The target is a bacterial 5-hydroxyisourate hydrolase.

Target sequence: MSAGISVGAGLSTHVLDTARGRPAAGISIQLHAVEEGGQRRLLNTAMTNQDGRTDAPLIERGTLTIGTYELTFHVAAYFEGLAGVSQPPFLDVVALRFTVADTAAHYHVPLLVSPWSYSTYRGS

Starting minibinder sequence: SVEEGLDEDQLRKVRVLLELFKDEKQMERFFSQKEAKEALERYKEEGDDESFQALIRIMVRWLAAQ

In silico complex, binder last:
Amino acid sequence: MSAGISVGAGLSTHVLDTARGRPAAGISIQLHAVEEGGQRRLLNTAMTNQDGRTDAPLIERGTLTIGTYELTFHVAAYFEGLAGVSQPPFLDVVALRFTVADTAAHYHVPLLVSPWSYSTYRGS
Amino acid sequence: SVEEGLDEDQLRKVRVLLELFKDEKQMERFFSQKEAKEALERYKEEGDDESFQALIRIMVRWLAAQ
Repeated sequence: MSAGISVGAGLSTHVLDTARGRPAAGISIQLHAVEEGGQRRLLNTAMTNQDGRTDAPLIERGTLTIGTYELTFHVAAYFEGLAGVSQPPFLDVVALRFTVADTAAHYHVPLLVSPWSYSTYRGS
Repeated sequence: SVEEGLDEDQLRKVRVLLELFKDEKQMERFFSQKEAKEALERYKEEGDDESFQALIRIMVRWLAAQ
């Protein structure tokens, strides 16, 4: 059996809760295309599953186009009620704007997040 | 081994970071780096968020360069 995830995904993510040491299940995600002029067009919405992933790719392979995109992660709602988190929380929404330049590539954009910090990178 | 010497909370936190590696070979390459070993050892010794975040920063920077 081949590694079907690479074949089926043009854009994927993986969200890790670094405050509690677990995959971040139940984070609401939006994906927009960013048009010239800065207007955003909604492409997809998803909720992370128990593994901190989405059940389907955010963009399927073969439909990835060159352009600017923005992933929006609703982290404040996810961390609601966690001890030590201020009100209002420091992080509300994490927005990751990035560019796709290679439509044949797989873009994996994980988010490592706590109430006070986050990290991302382009994975493979 | 990466997990040796970690208490229950540290083990849970480190294990979630290990999910970022594509495979065990990539994980082994990262932890063969001196900076990675030192960051992991500091986290094992101190167990606080500052040492954990330092390990994360080193790992993320390395992964992005692969």

All structures and binding outcomes described here come from computation, and none has been measured.

The first round puts arginine in place of the binder's Lys22, and predicted binding is about the same. The lysine, in a loop, rests against target Ser124, and the arginine forms a hydrogen bond to that serine. The new bond brings no evident benefit, so the starting design remains the template, the best design so far, on which each mutation is made.

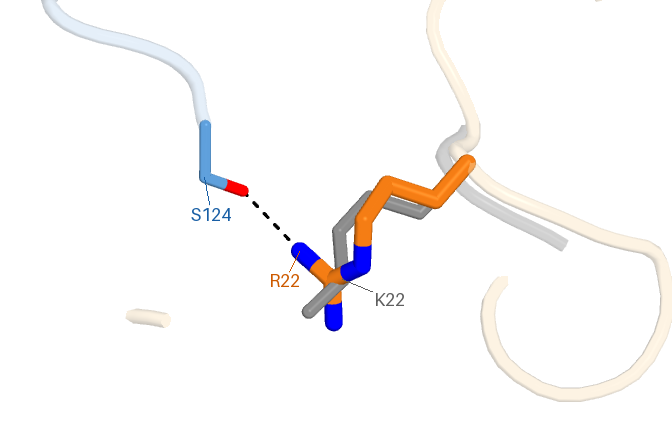
Arginine in place of binder Lys22 beside target Ser124, with the old side chain gray, the new one orange and the target blue. Dashes in these pictures mark polar contacts in a single prediction; the text goes by what most predictions agree on, which may be fewer bonds.

With tryptophan in place of Val16, the binder of round two is predicted to bind worse. The valine, on helix 1, nestles against target Leu16, Gly21, Arg22 and Pro23. The model cannot place the variant reliably, perhaps because a bulky indole does not fit where a small branched side chain sits.

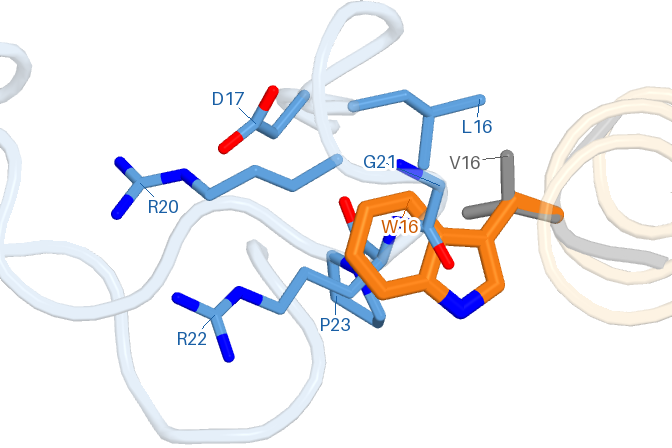
Tryptophan in place of binder Val16, overlaid on the template's pose, near target Leu16, Gly21, Arg22 and Pro23.

Round three tries alanine in place of Phe52 on binder helix 4, leaving predicted binding essentially unchanged. The ring's contact with target Thr18 disappears, as does that between binder Ile56 and target Leu112. The aromatic ring therefore seems dispensable in this setting, although the template retains it.

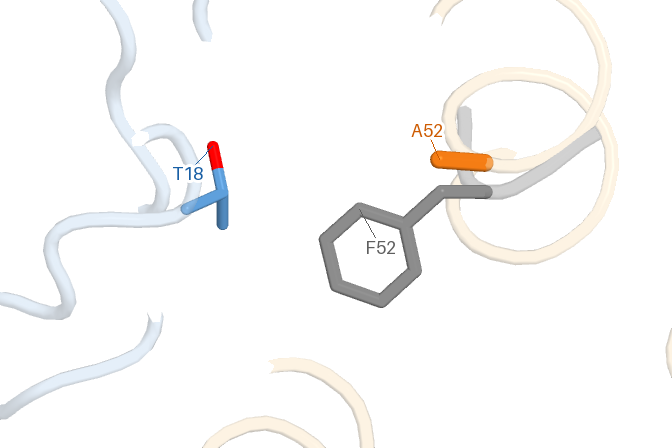
Alanine in place of binder Phe52, shown with target Thr18.

In round four, tyrosine in place of Leu20 gives a poorer predicted binder. The leucine extends from helix 1 into a hydrophobic patch formed by target Leu16, Leu112 and Tyr121. The variant has no dependable bound position, and a larger, rigid ring with a polar hydroxyl may suit this patch poorly.

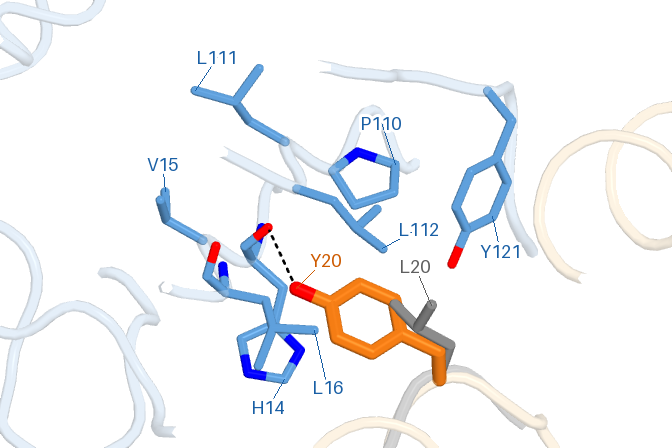
Tyrosine in place of binder Leu20, with target residues including Leu16, Leu112 and Tyr121.

Asparagine in place of Leu17, in round five, makes the design far less likely to bind, by the model. This helix 1 leucine only grazes target Thr18 and Leu112, yet its replacement leaves the docking uncertain. Such light contacts hardly account for the loss, so the leucine may also support the binder's own fold.

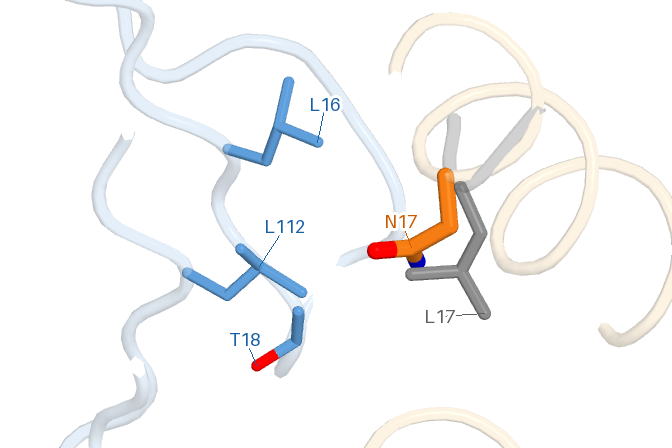
Asparagine in place of binder Leu17, superimposed on the template's pose, with target Leu16, Thr18 and Leu112.

Round six combines tyrosine in place of Leu20 with lysine in place of Phe52, and the result is expected to be a weaker binder. In the template, the leucine meets target Leu16, Leu112 and Tyr121, and the phenylalanine meets target Thr18. The variant cannot be positioned with confidence. Because the tyrosine is unfavorable by itself, the lysine's share is unclear.

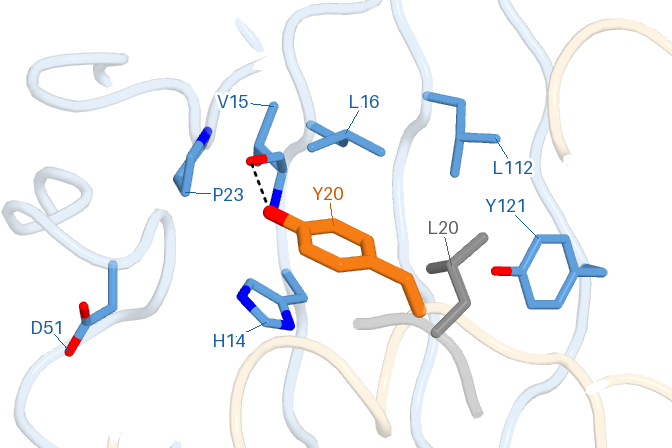
Tyrosine in place of binder Leu20, with target residues including His14, Leu16, Leu112 and Tyr121.

In round seven, asparagine in place of the binder's Val60 is expected to hurt. The valine, on helix 4, lies against target Tyr121, whereas the variant yields no trustworthy complex. Asparagine is similar in size but polar, and probably makes a poorer partner for the aromatic ring.

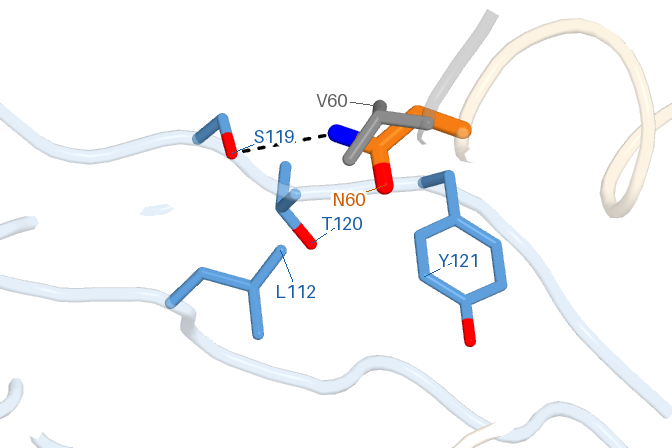
Asparagine in place of binder Val60, near target Leu112, Ser119, Thr120 and Tyr121.

Round eight introduces glutamine in place of Arg57, and the design is predicted to bind far better. The arginine, on binder helix 4, has no lasting contact with the target, while the glutamine forms a hydrogen bond to target Ser119. A shorter, neutral amide plausibly matches the reach of this hydroxyl better than a long, charged side chain. This variant becomes the template.

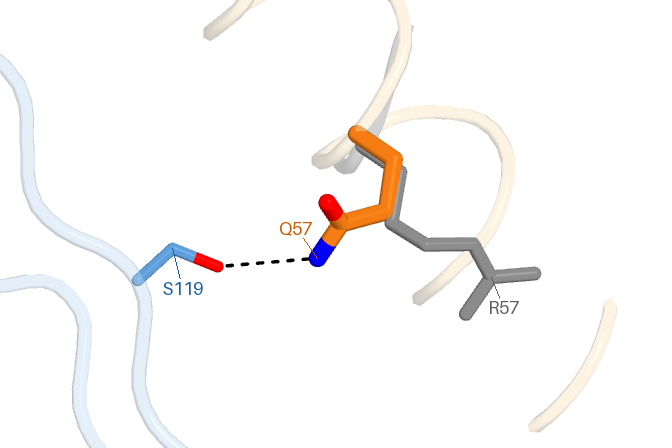
Glutamine in place of binder Arg57, shown with target Ser119.

With methionine in place of Leu17, round nine produces a much poorer predicted binder. The leucine's glancing contacts with target Thr18 and Leu112 give way to no consistent contact at all. Methionine is also nonpolar, which suggests that the position depends on leucine's branched shape as well as its hydrophobicity.

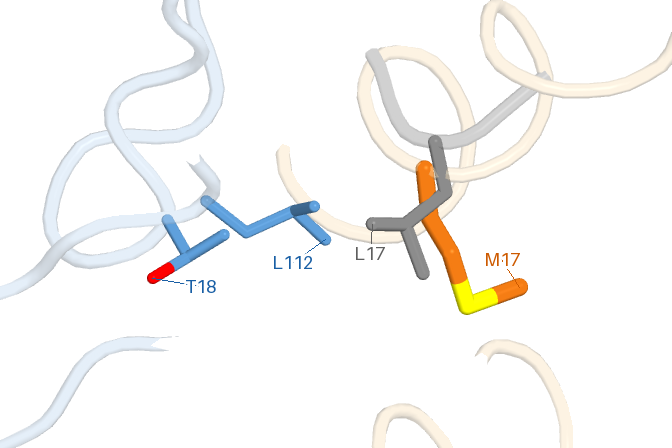
Methionine in place of binder Leu17, near target Thr18 and Leu112.

Round ten puts methionine in place of Val60, and the design is expected to be a much weaker binder. The methionine keeps the contact with target Tyr121 and also reaches target Ser119 and Thr120, but binder Ile56 loses touch with target Thr18. The longer side chain may nudge helix 4 out of position, at a cost that the added contacts do not repay.

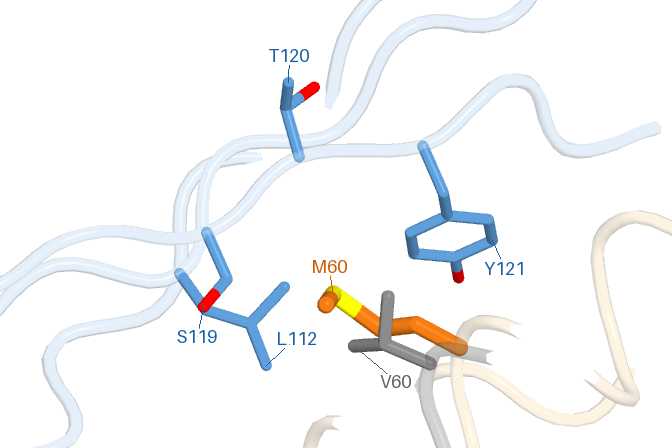
Methionine in place of binder Val60, with target Leu112, Ser119, Thr120 and Tyr121.

Round eleven pairs alanine in place of Lys44 with glutamate in place of Asp49, and the design is more likely to bind, by the model. The positions lie on binder helices 3 and 4, respectively, and neither engages the target steadily before or after, so contacts do not explain the gain. Both new residues favor helices and might stabilize the fold, but neither can be credited separately. Both join Gln57 in the template.

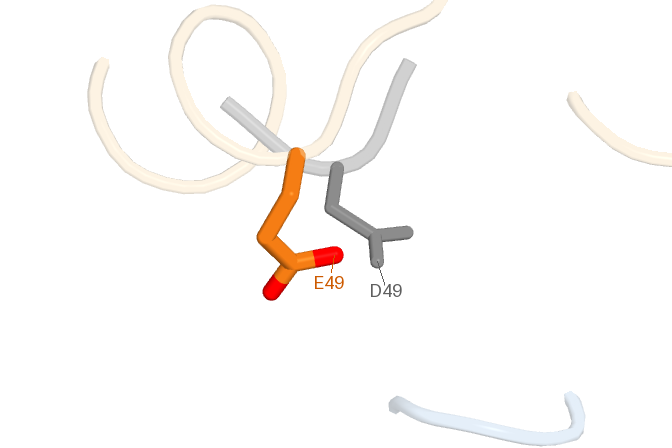
Glutamate in place of binder Asp49, with no target residue near enough to be drawn.

In round twelve, threonine in place of Lys13 is expected to hurt considerably. The lysine, on binder helix 1, brushes target Thr18, Ala19 and Gly21, and the threonine still brushes Thr18 and Gly21. That small difference does little to explain the result. Threonine branches close to the backbone and may weaken the helix.

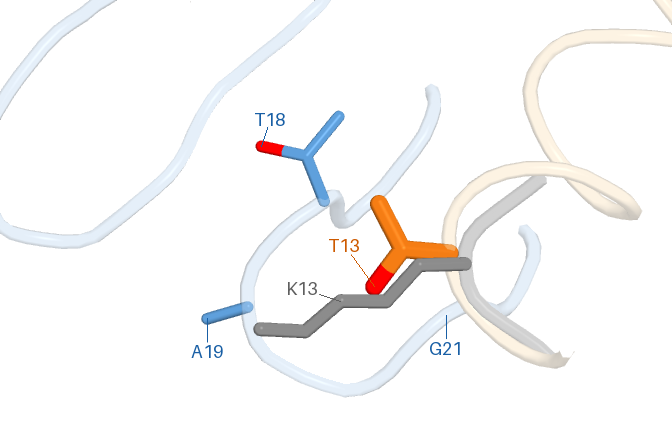
Threonine in place of binder Lys13, beside target Thr18, Ala19 and Gly21.

The design of round thirteen, with phenylalanine in place of Leu20 and lysine in place of Phe52, is predicted to bind far worse. The template's leucine fits against target Leu16, Pro110, Leu112 and Tyr121, and its Phe52 against target Thr18, but the variant's placement is unresolved. The outcome agrees with position 20 disfavoring aromatic rings, although neither mutation is tested alone.

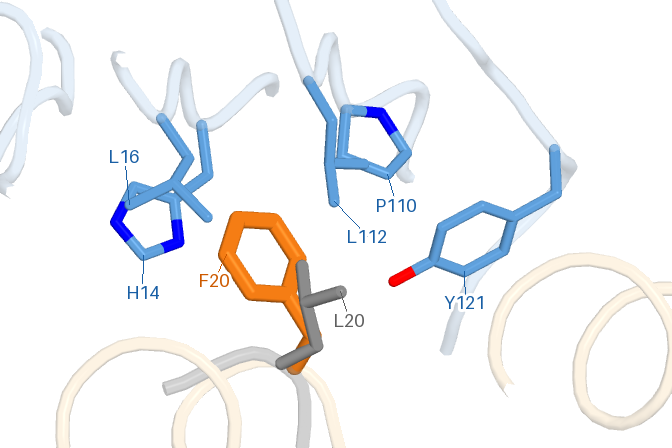
Phenylalanine in place of binder Leu20, among target His14, Leu16, Pro110, Leu112 and Tyr121.

Round fourteen tests tyrosine in place of Lys13 together with asparagine in place of Val16, giving a far poorer predicted binder. The lysine skims the target around Thr18, and the valine sits against target Leu16 and Gly21 through Pro23. No reliable complex emerges for the variant. Losing the valine's nonpolar surface is a plausible cause, but the tyrosine may also contribute.

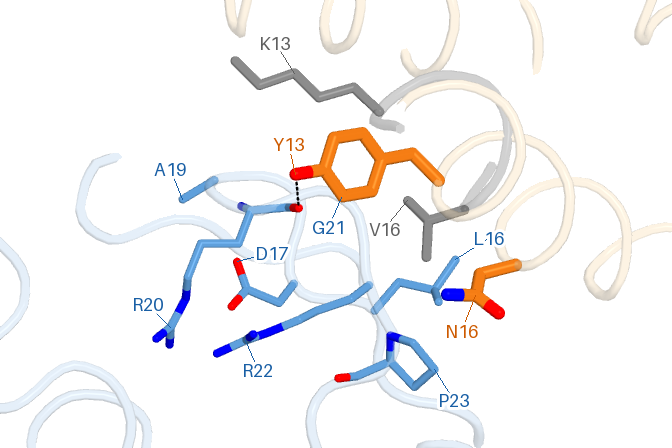
Tyrosine in place of binder Lys13 and asparagine in place of binder Val16, near target Leu16, Ala19, Gly21 and Pro23.

Phenylalanine in place of Leu17, in round fifteen, leaves the binder much less likely to bind, by the model. The leucine lightly touches target Leu16, Thr18 and Leu112, whereas the ring presses on these and on Gly21. Binder Glu19 gains a salt bridge to target Arg53, binder Gln53 gains a hydrogen bond to the backbone of target Thr18, and binder Phe52 shifts from target Thr18 to Gly21. Meanwhile, binder Arg12 loses its hydrogen bond to the backbone of target Arg20 and its contact with Gly21. The ring appears to force a less favorable arrangement despite the new contacts.

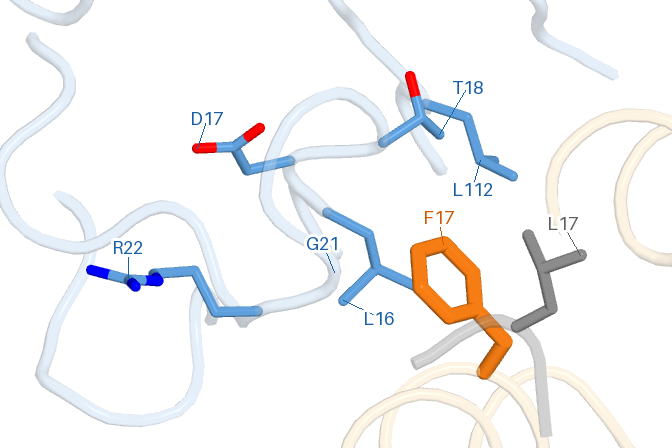
Phenylalanine in place of binder Leu17, with target residues including Leu16, Thr18, Gly21 and Leu112.

In round sixteen, proline in place of Ile56 is expected to make a far weaker binder. The isoleucine lies against target Thr18 and Leu112, while the proline scarcely reaches Leu112. Binder Val16 also parts from target Pro23, and binder Ala64 from target Tyr121. Proline cannot donate a backbone hydrogen bond and probably distorts helix 4, which would account for these distant losses.

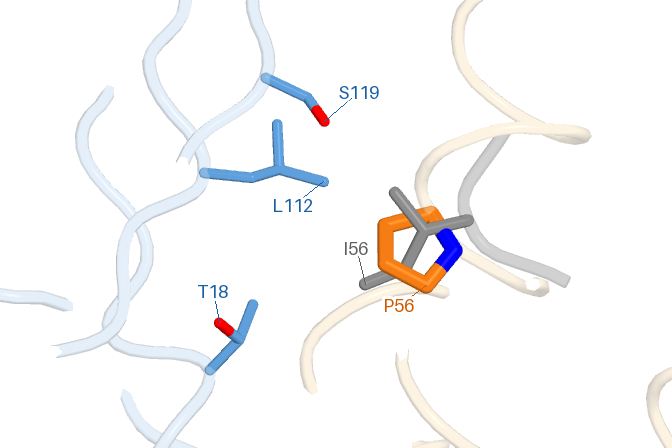
Proline in place of binder Ile56, near target Thr18, Leu112 and Ser119.

Round seventeen sets isoleucine in place of Leu63, and the binder is predicted to bind worse. Both side chains meet target Tyr121 from helix 4, so the contacts offer no clear reason. Branching nearer the backbone may fit the ring or the helix less well.

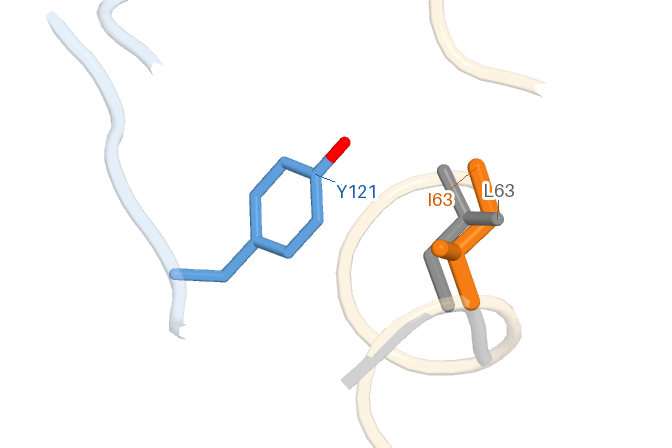
Isoleucine in place of binder Leu63, beside target Tyr121.

Tryptophan in place of both Val16 and Val60, in round eighteen, is expected to hurt greatly. Binder Val16 normally contacts target Leu16 and Gly21 through Pro23, and binder Val60 contacts target Tyr121. The model finds no convincing way to dock the variant. Crowding seems likely, since a larger side chain is also unfavorable at each position separately.

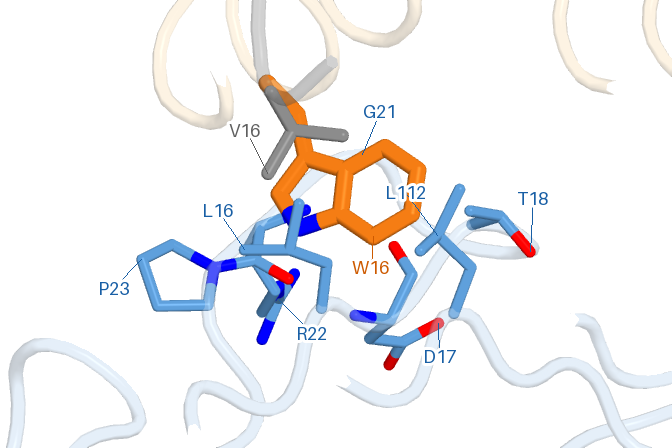
Tryptophan in place of binder Val16, overlaid on the template's pose, with target residues including Leu16, Gly21, Pro23 and Leu112.

Round nineteen puts methionine in place of Glu19 and yields a better predicted binder. The glutamate, on helix 1, makes only faint contact with target His14, Leu16, Pro23, Asp51 and Arg53, whereas the methionine settles against His14 and Pro23. A flexible, nonpolar side chain probably suits these rings better, and it removes a negative charge near target Asp51. The gain comes even though binder Arg12 loses its hydrogen bond to the backbone of target Arg20, and the mutation is kept.

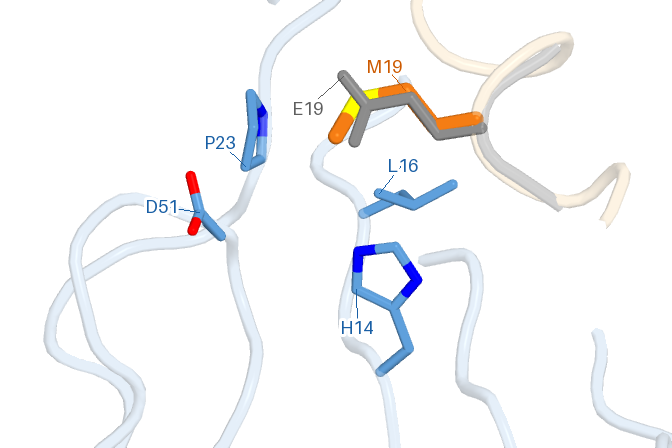
Methionine in place of binder Glu19, with target His14, Leu16, Pro23 and Asp51.

The best design overall carries Met19, Ala44, Glu49 and Gln57, and it is predicted to bind far better than the starting design, with a confidently modelled interface.

Final sequence: SVEEGLDEDQLRKVRVLLMLFKDEKQMERFFSQKEAKEALERYAEEGDEESFQALIQIMVRWLAAQ

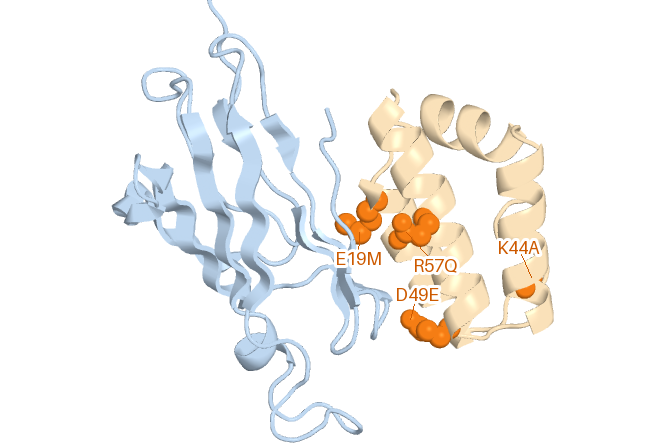
The final complex, with the target pale blue, the binder pale orange and the side chains that differ from the start as orange spheres.

Against this target, the predictions favor a closely fitted, largely nonpolar face on binder helices 1 and 4. On helix 1, they favor a compact Val16 against target Leu16, Gly21 and Arg22, a flexible Met19 against target His14 and Pro23, and an aliphatic Leu20 against target Leu16 and Leu112. On helix 4, they favor Ile56 against target Leu112, a neutral amide at position 57 to hydrogen bond with target Ser119, and Val60, Leu63 and Ala64 around target Tyr121. Binder Phe52 touches target Thr18, but alanine serves about as well in the starting design.

The predictions also favor keeping binder Lys13 and Leu17 despite their light contacts, along with the Ala44 and Glu49 pair away from the interface. They disfavor added bulk at binder positions 16, 20 and 60, asparagine at 60, proline at 56 and isoleucine at 63, and they do not reward extra contacts that appear to come at the expense of the overall fit.